The target is hemerythrin from Pseudomonadota.

Target sequence: MSDSQSSAIPEIDIRNLVPVQRHAKIFEMVGSLKPGGAFVFINDHDPKPLHYQLEAEHPKQFSWTYLESGPHAWKIRIGKPAQ

Starting antibody Fv, with heavy (H:) and light (L:) chains each numbered sequentially: VH: QVQLQESGPGLVAPSQSLSITCTVSGFSLTINIVNWVRQPPGKGLEWLGMIDYKGKTYYNSALKSRLSISKDNSKSQVFLKMNSLHTDDTARYYCARLGGGGMNYWGQGTTVTVSS VL: DIVLTQSPASLSASVGETVTITCRASGNIEKFLAWYQQKQGKSPQLLVYYASRLADGVPSRFSGSGSGTQYSLKINSLQPDDFGSYYCQHLGKQVTFGGGTKLEIK

Structure prediction before any mutation:
Amino acid sequence: MSDSQSSAIPEIDIRNLVPVQRHAKIFEMVGSLKPGGAFVFINDHDPKPLHYQLEAEHPKQFSWTYLESGPHAWKIRIGKPAQ
Amino acid sequence: QVQLQESGPGLVAPSQSLSITCTVSGFSLTINIVNWVRQPPGKGLEWLGMIDYKGKTYYNSALKSRLSISKDNSKSQVFLKMNSLHTDDTARYYCARLGGGGMNYWGQGTTVTVSS
Amino acid sequence: DIVLTQSPASLSASVGETVTITCRASGNIEKFLAWYQQKQGKSPQLLVYYASRLADGVPSRFSGSGSGTQYSLKINSLQPDDFGSYYCQHLGKQVTFGGGTKLEIK
């Protein structure tokens, strides 16, 4: 019975990456999103630089939702609107 | 929109210090990372260091003892200082902003010649 | 510190050919590798990041691949505008460039 696990939103923890690696990893994941898709990442501070870059490079194409806003961890959901 | 422009001394004598200013526009240094990269004539690219949005600096380990990177957020300027210049420090010096996936925003570079 | 060994150092090719440039890392870099093109007299331009993701506006005849310590850039159907120098780059606490590959028209 092929039942699926397909609807779980992927979650990645980027707190052990250096800043240049956080940008590369997140933007690779953004580029892989399909319409209606989403992922969550965990950061150790408010990821304003990533948010700014996402809006600068892909204005109004992705959603950004804080699921947790510190003080110990920030969780952000990035989504691509359905068609 | 996003622009970076390097300004440096052109000609500098050996043993003196090099100072280069990167003036940026179209973005804020309080939320962006800026890198310094140089290229000696006819040679490849060499990373010098970077300053992140919180002001933390990272340096090429081979050059760390001679380098200092700083910034002034209110003037939109990033500074590179290199001490104890040698003729091998002759190069084109670039500042570059980290974009989403890599260094996609570069200045035109400024040439520095170290010669007596 | 990671050392990137890029090969070949220079390459002559004809328009329409397919070329491959390789970049070997001294340790596992977990796909934190980018490729840049630099045309003579110009600043570098990002082609590929995270080993295989094309930067915006880059033609699809460019492709990156690899994992671990072995990475490559492939240019299909070489165009006159593709001649210049190519650099791989590791993004880490130390940012490191490969030595470059000069791609010349033949």
């Amino acid at each position: 019975m092929s039942d699926s696990q397909s609807s779980a939103i992927p979650e990645i923890d980027i707190r052990n990456l250096v800043p240049v690696q956080r940008h590369a990893k997140i933007f690779e994941m953004v580029g892989s999103l399909k319409p209606g898709g989403a992922f969550v990442f965990i950061n150790d501070h408010d990821p304003k630089p990533l948010h700014y870059q996402l809006e600068a490079e892909h204005p109004k194409q992705f959603s950004w939702t804080y699921l947790e806003s510190g003080p110990h961890a920030w969780k952000i959901r990035i989504g691509k609107p359905a068609q | 929109q996003v622009q970076l422009q390097e300004s440096g001394p052109g000609l500098v004598a050996p043993s003196q210090s090099l100072s280069i200013t990167c003036t940026v526009s179209g973005f804020s240094l309080t939320i962006n990372i800026v890198n310094w990269v140089r290229q000696p004539p006819g040679k490849g690219l060499e990373w010098l260091g970077m300053i992140d949005y919180k002001g933390k600096t990272y340096y090429n380990s081979a050059l760390k003892s001679r380098l200092s990177i700083s910034k002034d957020n209110s003037k939109s300027q990033v500074f590179l200082k290199m001490n104890s210049l040698h003729t091998d420090d002759t190069a084109r010096y670039y500042c570059a902003r980290l974009g989403g996936g890599g260094m996609n925003y570069w200045g035109q570079g400024t040439t520095v010649t170290v010669s007596s | 510190d990671i050392v990137l060994t890029q090969s070949p150092a220079s390459l002559s090719a004809s328009v329409g050919e397919t070329v491959t440039i390789t970049c070997r890392a001294s340790g596992n870099i977990e796909k934190f590798l980018a490729w840049y093109q630099q045309k003579q007299g110009k600043s570098p331009q990002l082609l590929v990041y995270y080993a295989s993701r094309l930067a915006d506006g880059v033609p699809s005849r460019f492709s990156g691949s690899g994992s671990g310590t072995q990475y490559s850039l492939k240019i299909n159907s070489l165009q006159p505008d593709d001649f210049g120098s190519y650099y791989c780059q590791h993004l880490g606490k130390q940012v490191t460039f490969g030595g470059g590959t000069k791609l010349e028209i033949k």

Every structure and outcome here reflects a computer model's picture of the interface, not a laboratory measurement.

What is the call on L:Gly92Ile: keep, cut, or indifferent? Cut; predicted binding is far worse. This CDR-L3 glycine only grazes the target's Val18, Val20 and Gln21, and with isoleucine there the model finds no convincing way to dock the antibody. A bulky, branched side chain may not fit so close to the target.

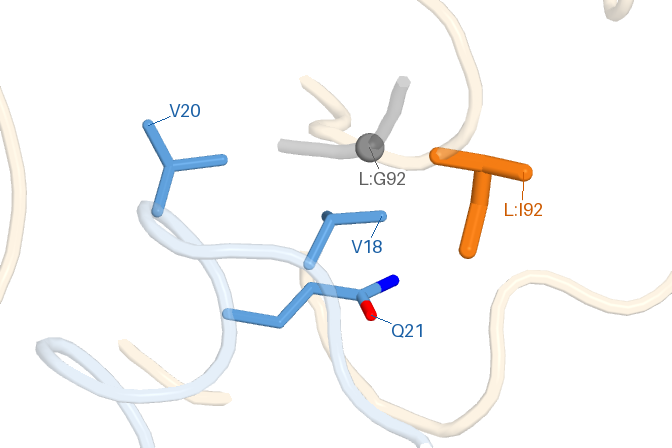
L:Gly92Ile beside Val18, Val20 and Gln21, with the old side chain in gray, the new one in orange and target residues in blue. Only one of the repeated predictions is pictured each time, with dashes for its possible hydrogen bonds; the text goes by what most predictions agree on, which may be fewer bonds.

Which should bind more strongly, L:Arg53His or its parent? The parent is predicted to. Its CDR-L2 arginine lies against target Gly31 and hydrogen-bonds to that residue's backbone and to Ser32. The candidate docks differently, with histidine against Asp44 and His72. The shorter, mostly neutral side chain probably cannot maintain the original bonds.

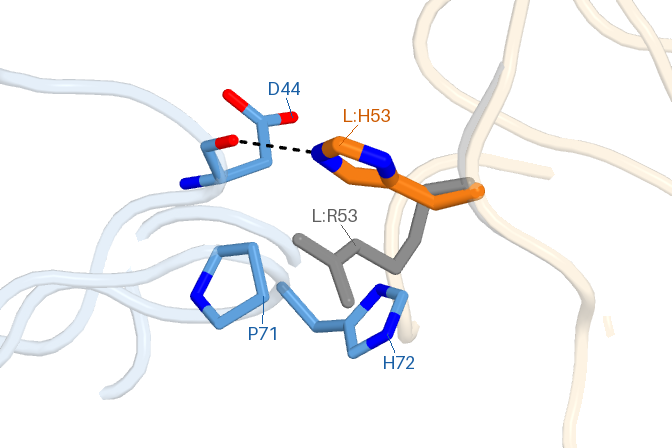
L:Arg53His near target Asp44, Pro71 and His72, with the old binder laid onto the new pose.

Might H:Asn32Tyr be expected to bind more poorly? No; it should bind better, and it becomes the parent. In CDR-H1, asparagine hardly reaches target Tyr52 and Gln53, whereas tyrosine rests against Gln53 and Glu57 and hydrogen-bonds to Glu57. H:Arg97 also gains a salt bridge to Glu57, and H:Gly100 a backbone bond to Ala24. Together these seem to outweigh lost contacts with Pro19 and His45.

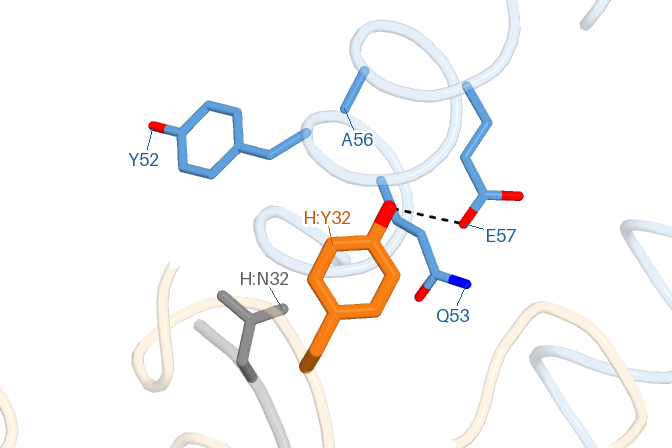
H:Asn32Tyr with target Tyr52, Gln53, Ala56 and Glu57.

Does H:Ile33Phe affect predicted binding? It doesn't appear to, so the parent stays. Phenylalanine turns this CDR-H1 position's glancing touch on target Val20 into real packing, but the added hydrophobic contact brings no evident benefit.

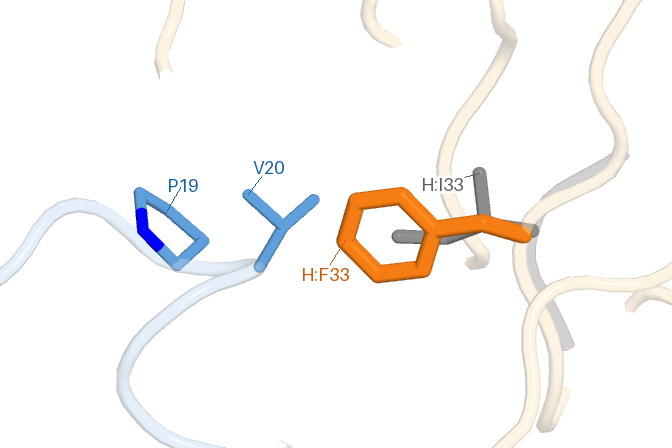
H:Ile33Phe beside target Pro19 and Val20.

Hypothetically, would H:Gly100Asp make binding worse or better? Far worse, by prediction, and it is dropped. The CDR-H3 glycine bonds backbone to backbone with target Ala24. With aspartate that bond disappears and the pose shifts, leaving the new side chain against Phe27 and close to the like-charged Glu57. Crowding and repulsion are both plausible causes.

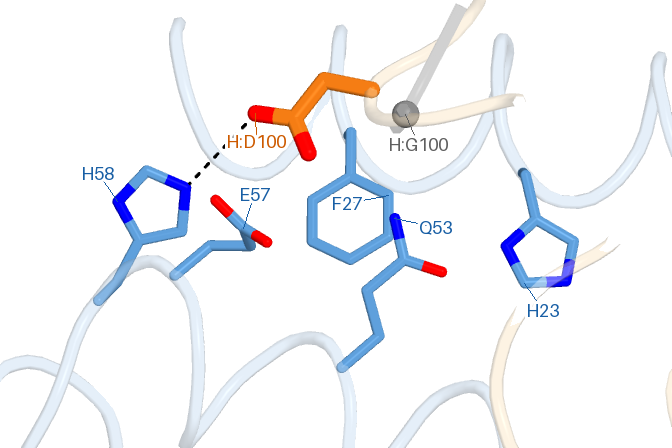
H:Gly100Asp among target His23, Phe27, Gln53, Glu57 and His58.

Is L:Arg53Tyr one to keep or cut, or does it not matter? Cut; modelled binding worsens. In the current parent, arginine forms a salt bridge with target Glu28 as well as its bonds to Gly31 and Ser32. The candidate adopts another pose, with tyrosine against Lys48, Pro49 and Tyr52. As with histidine, a ring seems a poor substitute for arginine's reach and charge.

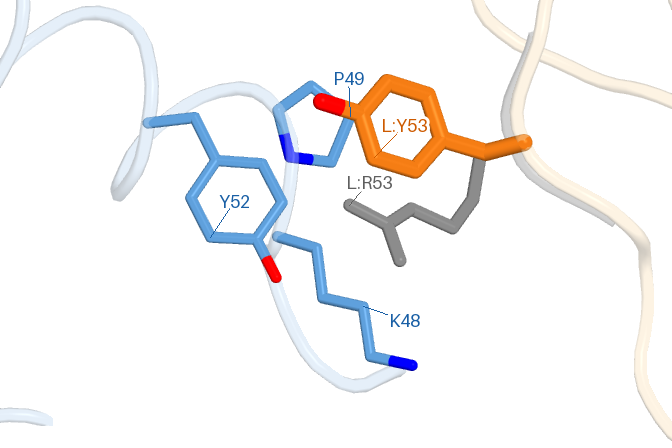
L:Arg53Tyr near target Lys48, Pro49 and Tyr52, with the old binder laid onto the new pose.

How does L:Tyr50Lys + L:Gly92Ser rank against the parent? The candidate appears stronger in the model, and both mutations carry forward. In CDR-L2, lysine keeps tyrosine's packing against target Lys25 and Glu28 but trades a hydrogen bond to Lys25 for a salt bridge to Glu28, despite Lys25's nearby positive charge. In CDR-L3, the small serine hydrogen-bonds to Gln21, which glycine only brushed. Either mutation, or both, could supply the gain.

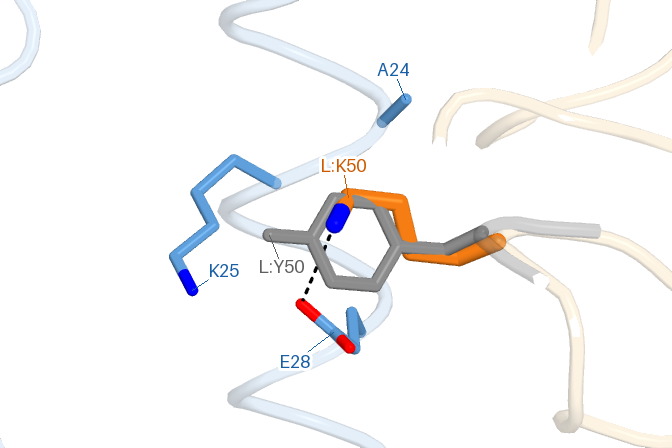
L:Tyr50Lys with target Ala24, Lys25 and Glu28.

Should we expect poorer binding from H:Ile31Glu + H:Tyr53Phe? Yes, far poorer binding is expected, and the pair is discarded. In CDR-H1, glutamate keeps isoleucine's contact with target Tyr52 but replaces its packing on Gln53 with a backbone bond. In CDR-H2, phenylalanine meets His23 and Pro49 as tyrosine did. H:Tyr32 shifts its packing from Glu57 to Tyr52. These modest changes do not explain so large a drop, and neither mutation can be singled out.

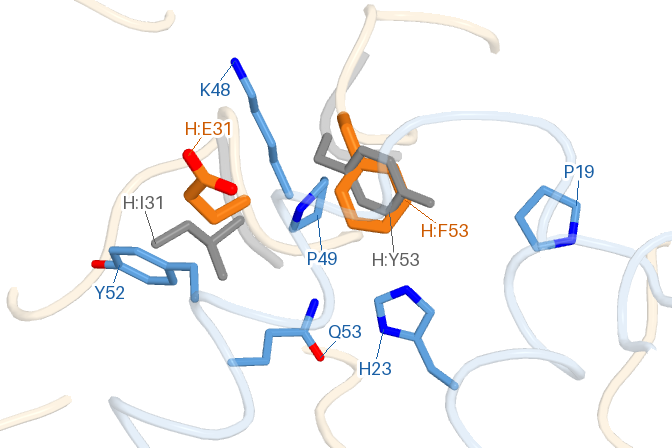
H:Ile31Glu + H:Tyr53Phe with target Pro19, His23, Lys48, Pro49, Tyr52 and Gln53.

Does L:Lys93Pro change how the antibody binds? Not appreciably in the prediction, so lysine stays. Proline preserves this CDR-L3 position's contact with target Val18 and adds one with Val20. The lysine's charge therefore seems unimportant here.

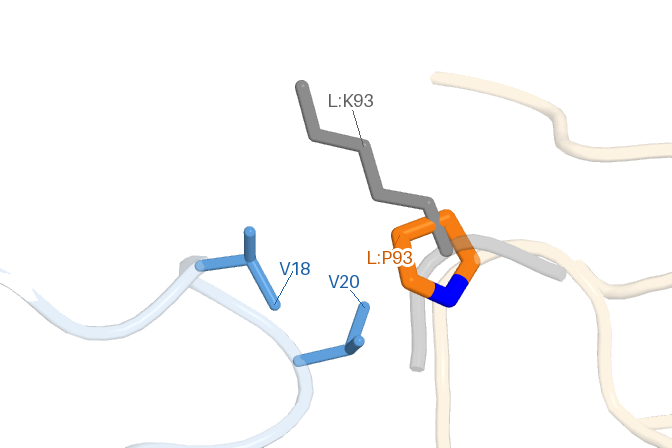
L:Lys93Pro beside target Val18 and Val20.

Would H:Ile31Tyr make this a worse binder or a better one? Better, the model predicts, and it becomes the parent. Isoleucine touches target Tyr52 and Gln53; tyrosine spreads across Lys48, Pro49 and Tyr52 while its backbone bonds to Gln53. Next door, H:Tyr32 exchanges packing on Glu57 for packing on Tyr52. A broad ring probably covers this stretch of helix more fully.

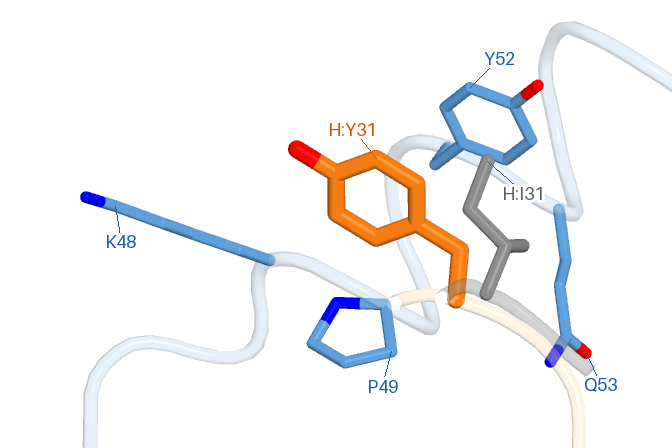
H:Ile31Tyr with target Lys48, Pro49, Tyr52 and Gln53.

What is the verdict on H:Tyr31Lys + H:Arg97Lys? Cut; predicted binding falls sharply. Of H:Tyr31's contacts, lysine retains only target Tyr52. In CDR-H3, H:Lys97 preserves arginine's salt bridge to Glu57, but hydrogen bonds from H:Tyr32 to Glu57 and from H:Tyr53 to His23 vanish. Losing the ring's coverage may matter, though the two mutations cannot be separated.

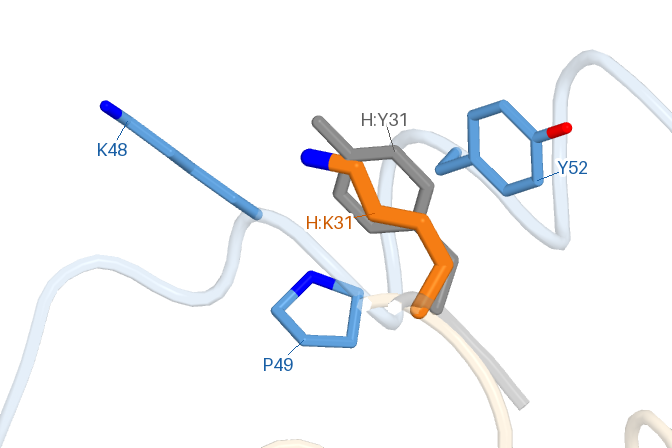
H:Tyr31Lys beside target Lys48, Pro49 and Tyr52.

Which binds more strongly in the model, H:Ile33Met or the parent? Neither; they look equivalent, and isoleucine remains. Like phenylalanine, methionine packs against target Val20, which isoleucine scarcely reaches. H:Met50 and H:Leu98 already contact that valine, so further coverage may add little.

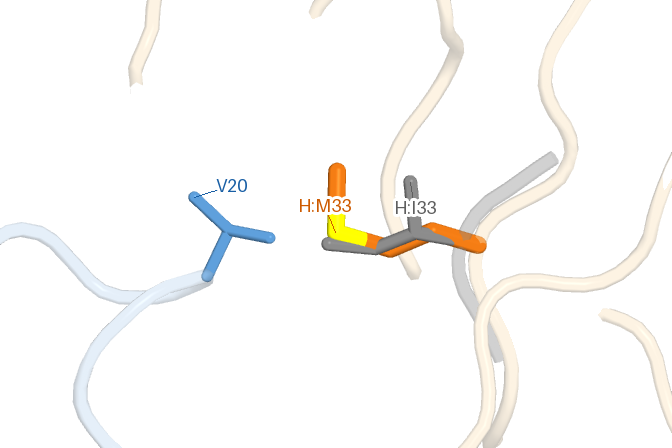
H:Ile33Met beside target Val20.

Might H:Tyr31Thr + H:Tyr32Lys bind more poorly? Yes, much weaker binding is predicted, and it is rejected. The parent's two rings together cover target Lys48, Pro49, Tyr52 and Gln53, with hydrogen bonds to Gln53 and Glu57. The candidate has no reliable pose, so its contacts cannot be read. Removing both rings plausibly dismantles an anchor, though each mutation's share is unknown.

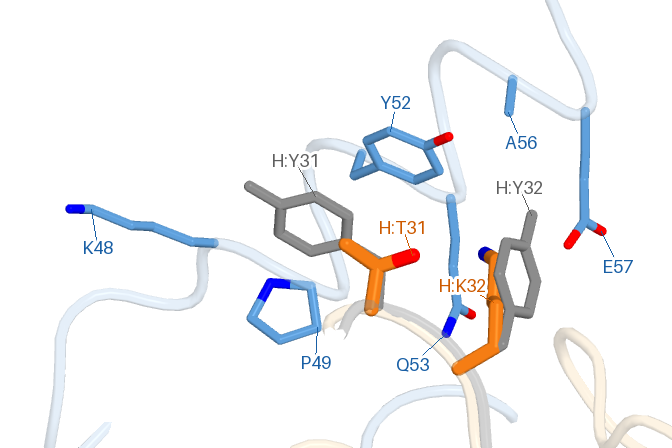
H:Tyr31Thr + H:Tyr32Lys laid onto the parent's pose, near target Lys48, Pro49, Tyr52, Gln53, Ala56 and Glu57.

Does H:Phe27Leu + H:Tyr31Phe have an effect on computed binding? It doesn't seem to, and the parent is retained. In CDR-H1, H:Leu27 gives up a faint touch on target Tyr52. H:Phe31 reproduces tyrosine's packing on Lys48, Pro49 and Tyr52 and its backbone bond to Gln53, suggesting that the ring matters more than the hydroxyl.

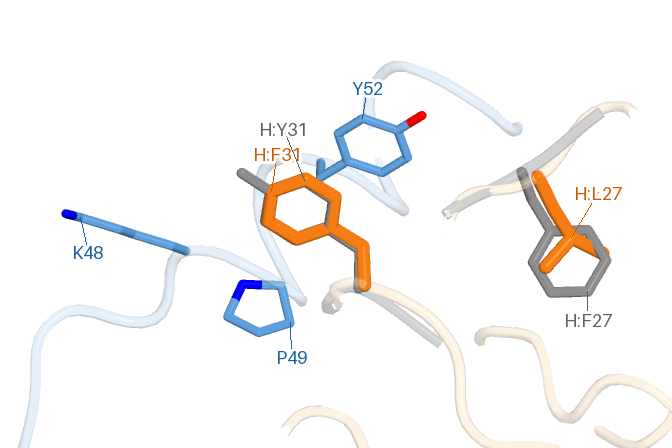
H:Phe27Leu + H:Tyr31Phe, shown with target Lys48, Pro49 and Tyr52.

Would H:Asn104His + L:Lys50Arg make binding worse or better? Neither, by prediction, so the parent stands. In CDR-H3, histidine loses asparagine's marginal contact with target Glu57. L:Arg50 keeps lysine's salt bridge to Glu28 and its closeness to Lys25, and also reaches Ala24. New hydrogen bonds from H:Gly100 to Gln53 and from L:Tyr49 to the Phe27 backbone yield no clear advantage.

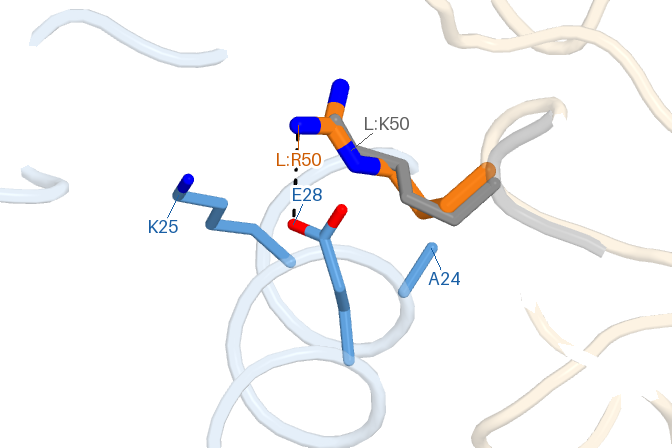
L:Lys50Arg with target Ala24, Lys25 and Glu28.

Which design is best overall? It is the one carrying H:Ile31Tyr + H:Asn32Tyr + L:Tyr50Lys + L:Gly92Ser, which has a confidently modelled interface and is predicted to bind far better than the starting antibody.

Its sequence: VH: QVQLQESGPGLVAPSQSLSITCTVSGFSLTYYIVNWVRQPPGKGLEWLGMIDYKGKTYYNSALKSRLSISKDNSKSQVFLKMNSLHTDDTARYYCARLGGGGMNYWGQGTTVTVSS VL: DIVLTQSPASLSASVGETVTITCRASGNIEKFLAWYQQKQGKSPQLLVYKASRLADGVPSRFSGSGSGTQYSLKINSLQPDDFGSYYCQHLSKQVTFGGGTKLEIK

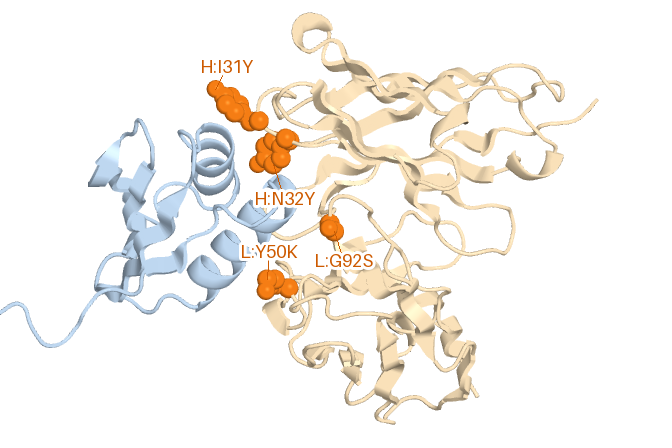
The whole final complex, with the target in pale blue, the binder in pale orange and side chains that differ from the start as orange spheres.

What does this target want from a binder? Along the helix bearing Lys48, Pro49, Tyr52, Gln53 and Glu57, the predictions favor aromatic rings: tyrosine or phenylalanine at H:31, and tyrosine at H:32, whose hydroxyl can bond to Glu57. H:Arg97 pairs with the same glutamate, while H:Tyr53 spans Pro49 and His23.

Along the other helix, they favor L:Arg53 reaching Glu28, Gly31 and Ser32, and accommodate lysine or arginine at L:50 opposite Glu28. Glycine at H:100 allows a close backbone approach to Ala24, and L:92 seems to suit a small residue such as serine. Hydrophobic H:Met50, H:Leu98 and L:Leu91 cover Val20, with L:Phe32 against Leu17, Gln21, Ala24 and Lys25 and framework L:Tyr49 against Phe27.

Extra packing on Val20 from H:33 or L:93 earns no predicted gain. The predictions argue against isoleucine at L:92, aspartate at H:100, histidine or tyrosine at L:53, and stripping the rings from H:31 and H:32. Both candidates with a charge at H:31 also fare much worse in the model, although each carries a second mutation.